# Modelled interface swaps in a minibinder against the ribonuclease P protein component

The target is the protein component of ribonuclease P from Pseudomonadota, which assists the enzyme's RNA in trimming precursor tRNAs.

Target sequence: MGDQSPDVDQADHHFRDAYRLRKTDEYSSVFAFKRAIKGRYLIVHFRPNGGDTARLGVVVAKKLARRAVERNRIKRVVREGFRLQRGTLPALDMIVRLHRPLKDATRTSVHEDLSGLLRRLPG

The binder is a 68-residue minibinder, mostly helical.

Starting design: SPQRERDERRVLRILEEGRKELKELGVSKEKIEVILRLAYEFAKKNGFGNFSRKEIFDYLDILESLQQ

Structure prediction before any mutation:
């Protein structure tokens, strides 16, 4: 009576898809707003979305992380950090993008950089 | 207006230079056309006067990141 683990997993999956920017138009809209905060490795571009929840897009340029496995690992770290903090984030569409090569980041957690940036978001 | 027309001609010149750069980087012809269309529509919607080469490469990065 109270075991909701399977339902919670399915709900988390559906909510993750609902909280992603998926179309180029959505990315363009955020970039056009021209607001951003910069951390050591990441930049967060953002725009108020008029809704009730934050949404995320992730950009990792090939010139900064040439191997697909590296880019996917960065995206996963960012998506996990967003998911864990989503309930406290303001209703912004945001794009988190890498701005520095990761070879210098082996000692610095991308997770910690993201967490600091998310705390600095307005609202 | 004459200013808007001048700014648009500048944008078109930048897009053609970007086409050459994307081709040199090995970007497929199909993807180049998508990038240039998106960049032009962005410039048209947000004002031709603020457009720069940077937008072309932002769209390259977006498209490559979405293809994962």

The site on the target combines a helical face, a strand edge and a rim of positive charge. Thr24, Tyr27, Ser28, Phe31 and Ala32 line the helix; Val58 and Val59 lie in a strand that runs into the loop residues Val60 and Ala61; Lys34, Lys62, Lys63, Arg66, Lys75 and Arg97 supply the charge. In the starting design, the binder's third helix does most of the work. Its Ile62 and Leu66 cover target Tyr27, its Asp58 and Asp61 pair with Arg97, and its Glu64 pairs with Lys62. From the second helix, binder Phe42 rests on target Ala32 and Leu38 on Thr24.

All structures here are computed, and each effect comes from comparing model predictions for two designs, not from a measurement. Each mutant is compared with the template, the best design so far.

## 1. E55W + S65D + L66E

All three swaps fall on the binder's third helix. In the template, Glu55 only grazes target Lys34. Ser65 hydrogen-bonds to the backbone of Val60 through its side chain and to Lys75 through its own backbone, while Leu66 packs against Tyr27. Predicted affinity falls sharply, and the starting design stays the template. The model no longer places this mutant with confidence, so no new contacts can be read. One plausible factor is L66E, which puts a charge where a greasy side chain met an aromatic ring, but the three swaps are not separated.

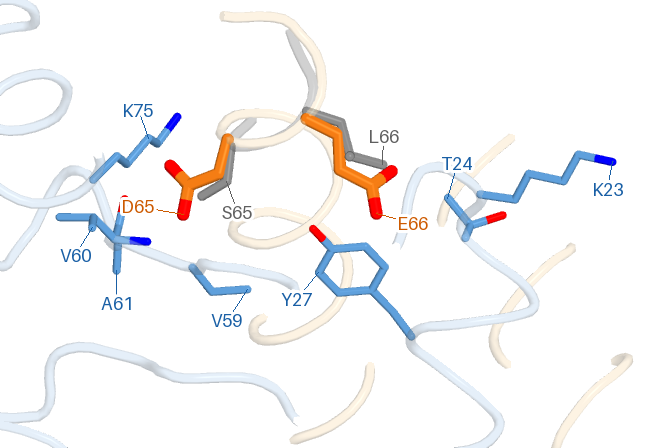
S65D and L66E laid onto the earlier design's pose, with the old side chains in gray, the new ones in orange and target residues Lys23, Thr24, Tyr27, Val59, Val60, Ala61 and Lys75 in blue. Here and below, any dashes link polar atoms that lie close in one sampled model; the description keeps to bonds found in a majority of the models.

## 2. F42K + Y59R + I62K

Here three side chains facing the target helix become basic. Phe42, on the binder's second helix, packs on target Ala32; Tyr59, on the third, hydrogen-bonds to Ser28; Ile62, one turn further along, sits against Tyr27 and Phe31. The mutant ranks far lower by prediction, and the template is unchanged. Again there is no trustworthy pose. The likely problem is that the set trades apolar and aromatic surface for positive charge on a target already rich in lysine and arginine, though the share of each swap is unknown.

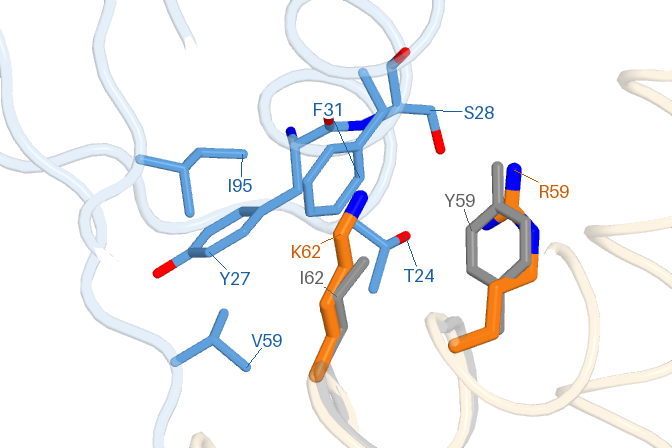
Y59R and I62K laid onto the earlier design's pose, with target residues Thr24, Tyr27, Ser28, Phe31, Val59 and Ile95.

## 3. F42E + D58E + S65G

Phe42 changes again, this time to an acid. Asp58, which forms a salt bridge with target Arg97, is lengthened to glutamate, and Ser65, with its hydrogen bonds to Val60 and Lys75, loses its side chain. This combination is computed to be strongly unfavorable, so the template stays. The pose is too uncertain to interpret. A charge in place of Phe42 and the loss of the Ser65 hydroxyl are both reasonable suspects; D58E at least keeps the negative charge.

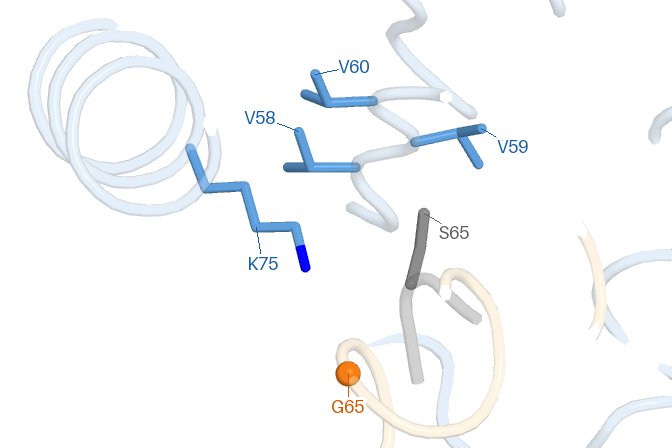
S65G beside target residues Val58, Val59, Val60 and Lys75.

## 4. I32T + F42Y

Both swaps are on the binder's second helix. Ile32 has no steady contact with the target, whereas Phe42 packs on Ala32. Predicted affinity rises clearly, and this mutant becomes the template. Thr32 still touches nothing on the target; Tyr42 keeps Ala32 and adds packing on Ser28. The extra contact may help, since tyrosine remains aromatic while tolerating a polar neighbor, but I32T could also contribute through the binder itself.

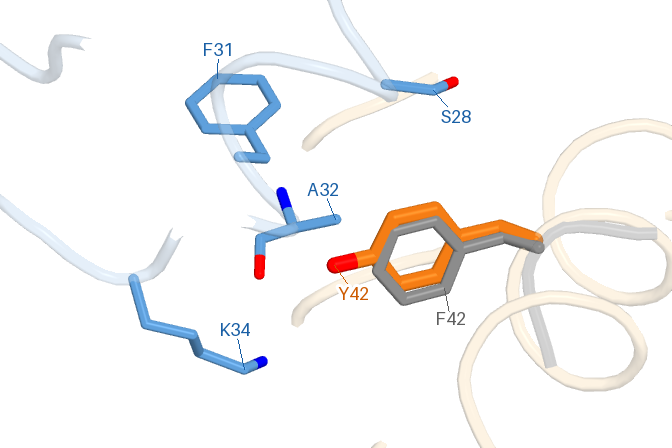
F42Y beside target residues Ser28, Phe31, Ala32 and Lys34.

## 5. I62M

This mutant carries a single swap, at the center of the third helix. Ile62 packs on target Tyr27 and Phe31, and methionine is also apolar but longer and more flexible. The swap is predicted to impair binding severely, and the template holds. No confident placement remains to show where Met62 goes. Because hydrophobic character is kept, the result suggests that the shape of the side chain matters here, not just its greasiness.

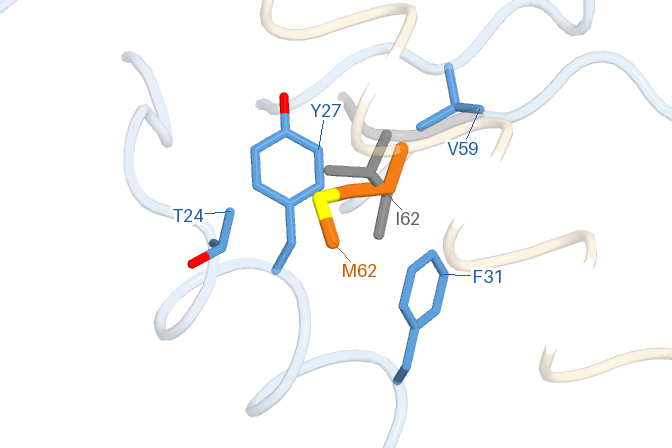
I62M beside target residues Thr24, Tyr27, Phe31 and Val59.

## 6. K54Y

Lys54, at the start of the third helix, sits near target Arg97, a pairing of like charges that looks like a flaw. Tyrosine removes the charge and adds an aromatic ring. Even so, the mutant ranks far lower by prediction, and the template is kept. The model gives no reliable pose, and the template's contacts do not explain the drop.

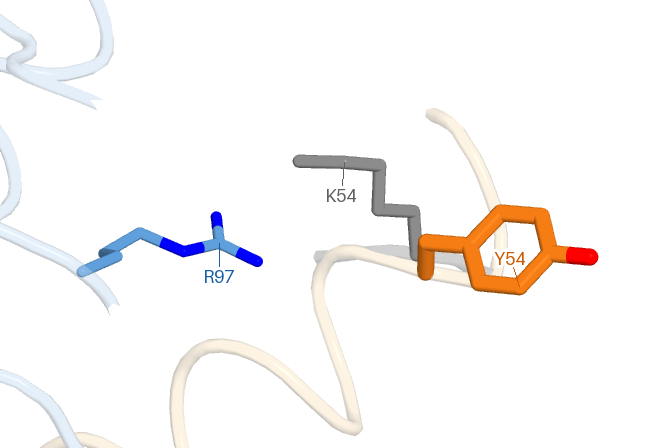
K54Y laid onto the earlier design's pose, with target residue Arg97.

## 7. V34E + A43F + Q68T

Val34 and Ala43, both on the second helix, make no steady contact with the target. Gln68, at the binder's C-terminus, only brushes target Ala68, Arg71, Asn72 and Lys75. Together the swaps are predicted to improve binding by a wide margin, and the mutant becomes the template. None of the three new side chains holds a steady target contact. The changes appear elsewhere: binder Glu21 now forms a salt bridge with Lys63, and Leu25 packs on Lys63 and Arg66, while Leu38 loses Thr24 and the backbone of Ser65 loses Lys75. The gain may therefore be indirect, through a shift that brings the first helix into play, and it cannot be divided among the swaps.

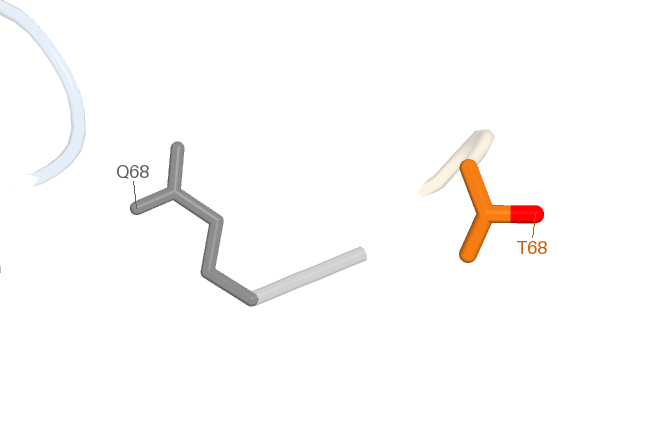
Q68T with the old binder laid onto the new pose; no target residue is close enough to be drawn.

## 8. V27I + L66F

Val27, in a binder loop, lightly touches target Lys62. Leu66, near the end of the third helix, packs on Thr24 and Tyr27. Both swaps enlarge an apolar side chain. The mutant is computed to be unfavorable, and the template stands. Ile27 touches Lys62 no more firmly than before, while Phe66 keeps both its partners and adds Lys23. More contact thus does not mean a better prediction; the bulkier ring may fit less well, though V27I is not ruled out.

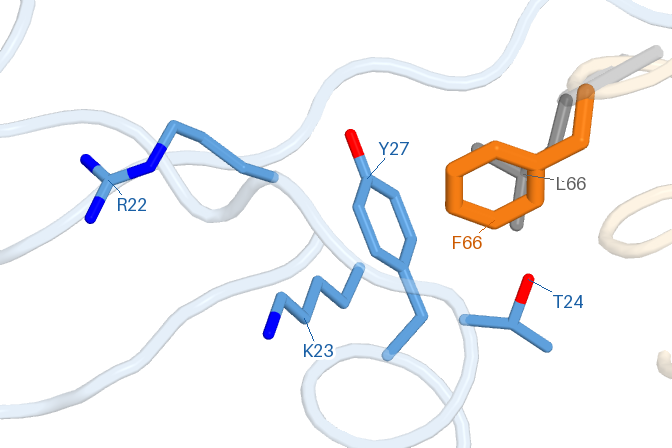
L66F beside target residues Arg22, Lys23, Thr24 and Tyr27.

## 9. L25V

Leu25, on the first helix, packs on target Lys63 and Arg66. Valine is a shorter apolar side chain. Predicted affinity is essentially unchanged, and the template is retained. Val25 still packs on both residues and also reaches Lys62, while Ile62 of the binder loses its packing on Arg97. Either apolar side chain seems able to cover the carbon chains of these basic residues.

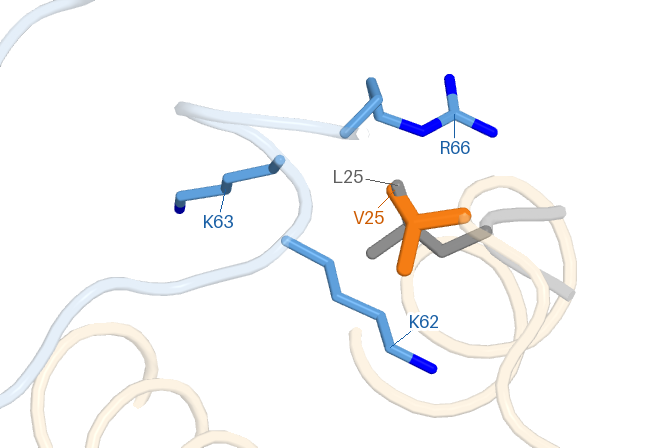
L25V beside target residues Lys62, Lys63 and Arg66.

## 10. Y59F + L63R

Tyr59 hydrogen-bonds to target Ser28 and packs on Ser28 and Phe31. Leu63, one turn along the same helix, barely reaches Thr24. The paired swaps send predicted affinity down steeply, leaving the template in place. Phe59 keeps only Phe31, having lost the hydroxyl and all contact with Ser28. Arg63 gains both packing and a hydrogen bond on Thr24. That new bond evidently does not compensate; the lost Ser28 contacts and the added positive charge are both possible causes.

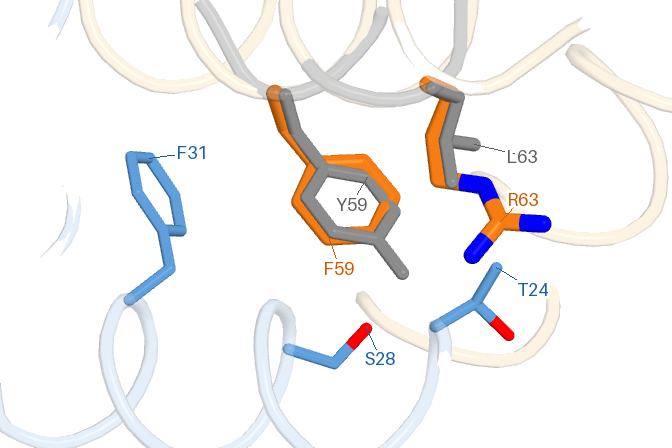
Y59F and L63R beside target residues Thr24, Ser28 and Phe31.

## 11. Y42F

The template's Tyr42 packs on target Ser28, Phe31 and Ala32, and its side chain hydrogen-bonds to the backbone of Ala32. The swap removes only the hydroxyl. The mutant ranks higher by prediction and becomes the template. Phe42 holds the same three packing partners without the hydrogen bond. In this setting, a fully apolar ring seems to suit the spot better than a polar one. Mutant 4 does not contradict this, because there F42Y came with I32T and in a different background.

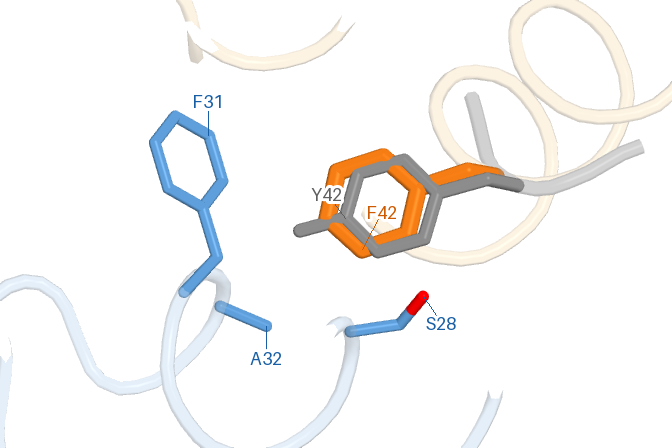
Y42F beside target residues Ser28, Phe31 and Ala32.

## 12. L63F

Leu63 appears again, alone this time, and still barely touches target Thr24. Phenylalanine offers a larger apolar surface. The swap is predicted to impair binding, so the template remains. Phe63 packs on Thr24, Tyr27 and Ser28, and binder Leu38 picks up Thr24, but Leu66 loses it. The larger ring may be disturbing neighbors that were already well placed.

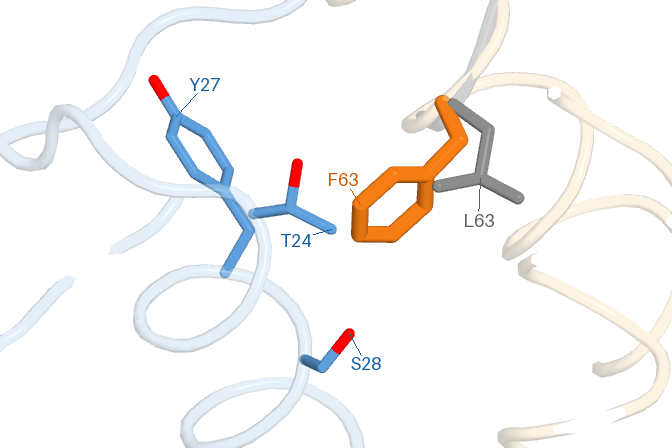
L63F beside target residues Thr24, Tyr27 and Ser28.

## 13. N46L + D58E + D61Q

Asn46 only grazes target Ala32. Asp58 packs on Phe31 and Arg97 and forms a salt bridge with Arg97, while Asp61 packs on Ala61 and Lys63 and pairs with Lys63. The mutant ranks level with the template, which is kept. Leu46 adds nothing firm, and Glu58 reproduces every contact of Asp58. Gln61 gives up the Lys63 salt bridge but hydrogen-bonds to Arg97. A polar replacement may partly cover for the lost charge, and Glu21 also gains packing on Lys63.

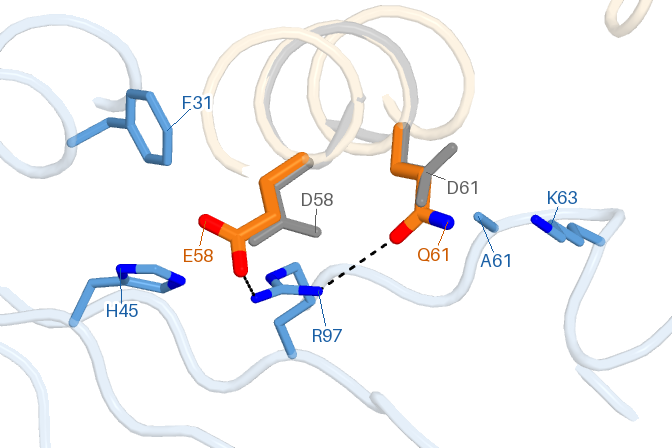
D58E and D61Q beside target residues Phe31, His45, Ala61, Lys63 and Arg97.

## 14. R4E + D7E + S65D

Arg4 and Asp7, on the first helix, have no steady target contact. Ser65 packs on target Val59, and its side chain hydrogen-bonds to the backbone of Val60. Predicted affinity barely moves, and the template stays. Glu4 and Glu7 remain clear of the target. Asp65 loses the hydrogen bond but packs on Val59 and Val60 and forms a salt bridge with Lys75, a trade of one polar contact for another that may balance out.

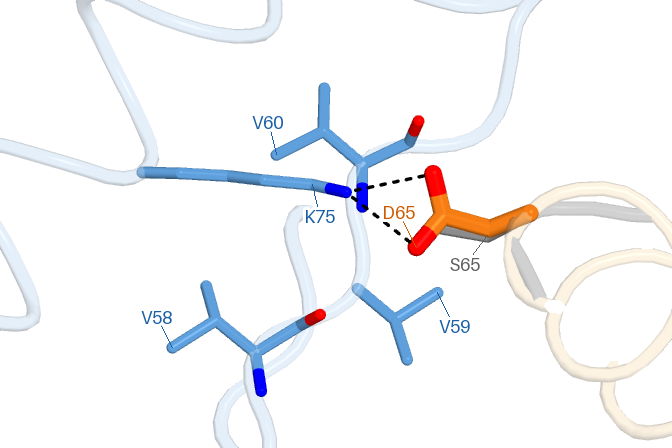
S65D beside target residues Val58, Val59, Val60 and Lys75.

## 15. A39G + F51Y

Ala39, on the second helix, has no steady target contact; Phe51, in the loop before the third, packs on target Lys34. This pair is computed to be neutral, and the template is unchanged. Gly39 still touches nothing, while Tyr51 keeps Lys34 and adds Phe31. Either aromatic ring appears to serve beside the lysine.

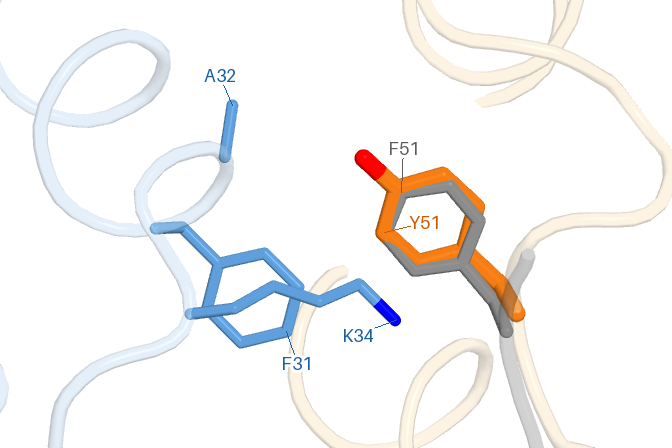
F51Y beside target residues Phe31, Ala32 and Lys34.

## 16. F42Y + L63F + L66F

Three positions seen before now change together. Phe42 packs on target Ser28, Phe31 and Ala32, Leu63 barely touches Thr24, and Leu66 packs on Thr24 and Tyr27. The mutant ranks far lower by prediction, and the template survives. Tyr42 hydrogen-bonds to Ser28 but no longer packs on Phe31 or Ala32. Phe63 gains Thr24, and Phe66 keeps its partners. Elsewhere, Glu21 loses Lys63, and Asn50 and Phe51 lose Lys34. Added ring bulk may have shifted the binder, though no single swap can be blamed.

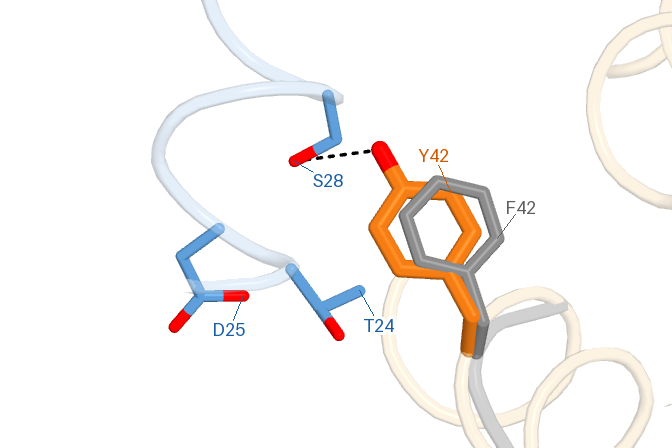
F42Y with the old binder laid onto the new pose, beside target residues Thr24, Asp25 and Ser28.

## The best design

The best design overall is the template set by Y42F. It differs from the start by I32T, V34E, A43F and Q68T, with position 42 back to phenylalanine, and its predicted affinity is far higher than the starting design's.

Final design: SPQRERDERRVLRILEEGRKELKELGVSKEKTEEILRLAYEFFKKNGFGNFSRKEIFDYLDILESLQT

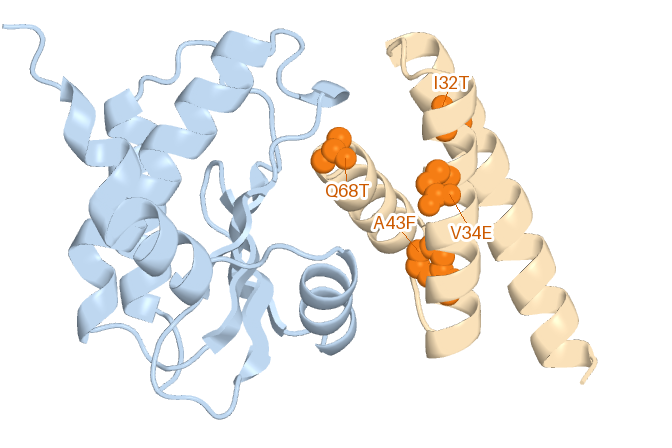
The whole final complex, with the target in pale blue, the binder in pale orange and the side chains that differ from the start as orange spheres.

## What this target wants from a binder

The predictions favor an apolar and aromatic core set against the target helix. Ile62 is its clearest element: it covers Tyr27, Phe31, Val59 and Arg97, and even methionine is computed to be highly unfavorable there. Position 42 favors an aromatic side chain, with phenylalanine ahead of tyrosine in the one direct comparison; lysine and glutamate appear only in combinations that rank far lower. Leucine is the best choice seen at 63 and 66. Phenylalanine at 63 lowers the prediction on its own, while the evidence at 66 comes only from combined swaps. Tyr59, which both packs and hydrogen-bonds to Ser28, looks worth keeping, with the same caution.

Around this core, acids suit the basic rim. Asp58 pairs with Arg97, Asp61 and Glu21 with Lys63, and Glu55 with Lys34. Some freedom exists: glutamate at 58 and glutamine at 61 are tolerated together, as is aspartate at 65 in the later template. Position 25 accepts leucine or valine, and position 51 appears to accept phenylalanine or tyrosine.

What to avoid is charge in the apolar core and extra bulk where leucine already fits, since added contacts often fail to raise predicted affinity. Lys54 is best left alone, although its contacts do not say why. Finally, residues that never touch the target still deserve attention: the largest predicted gain comes from three such swaps made together, for reasons the contacts show only indirectly.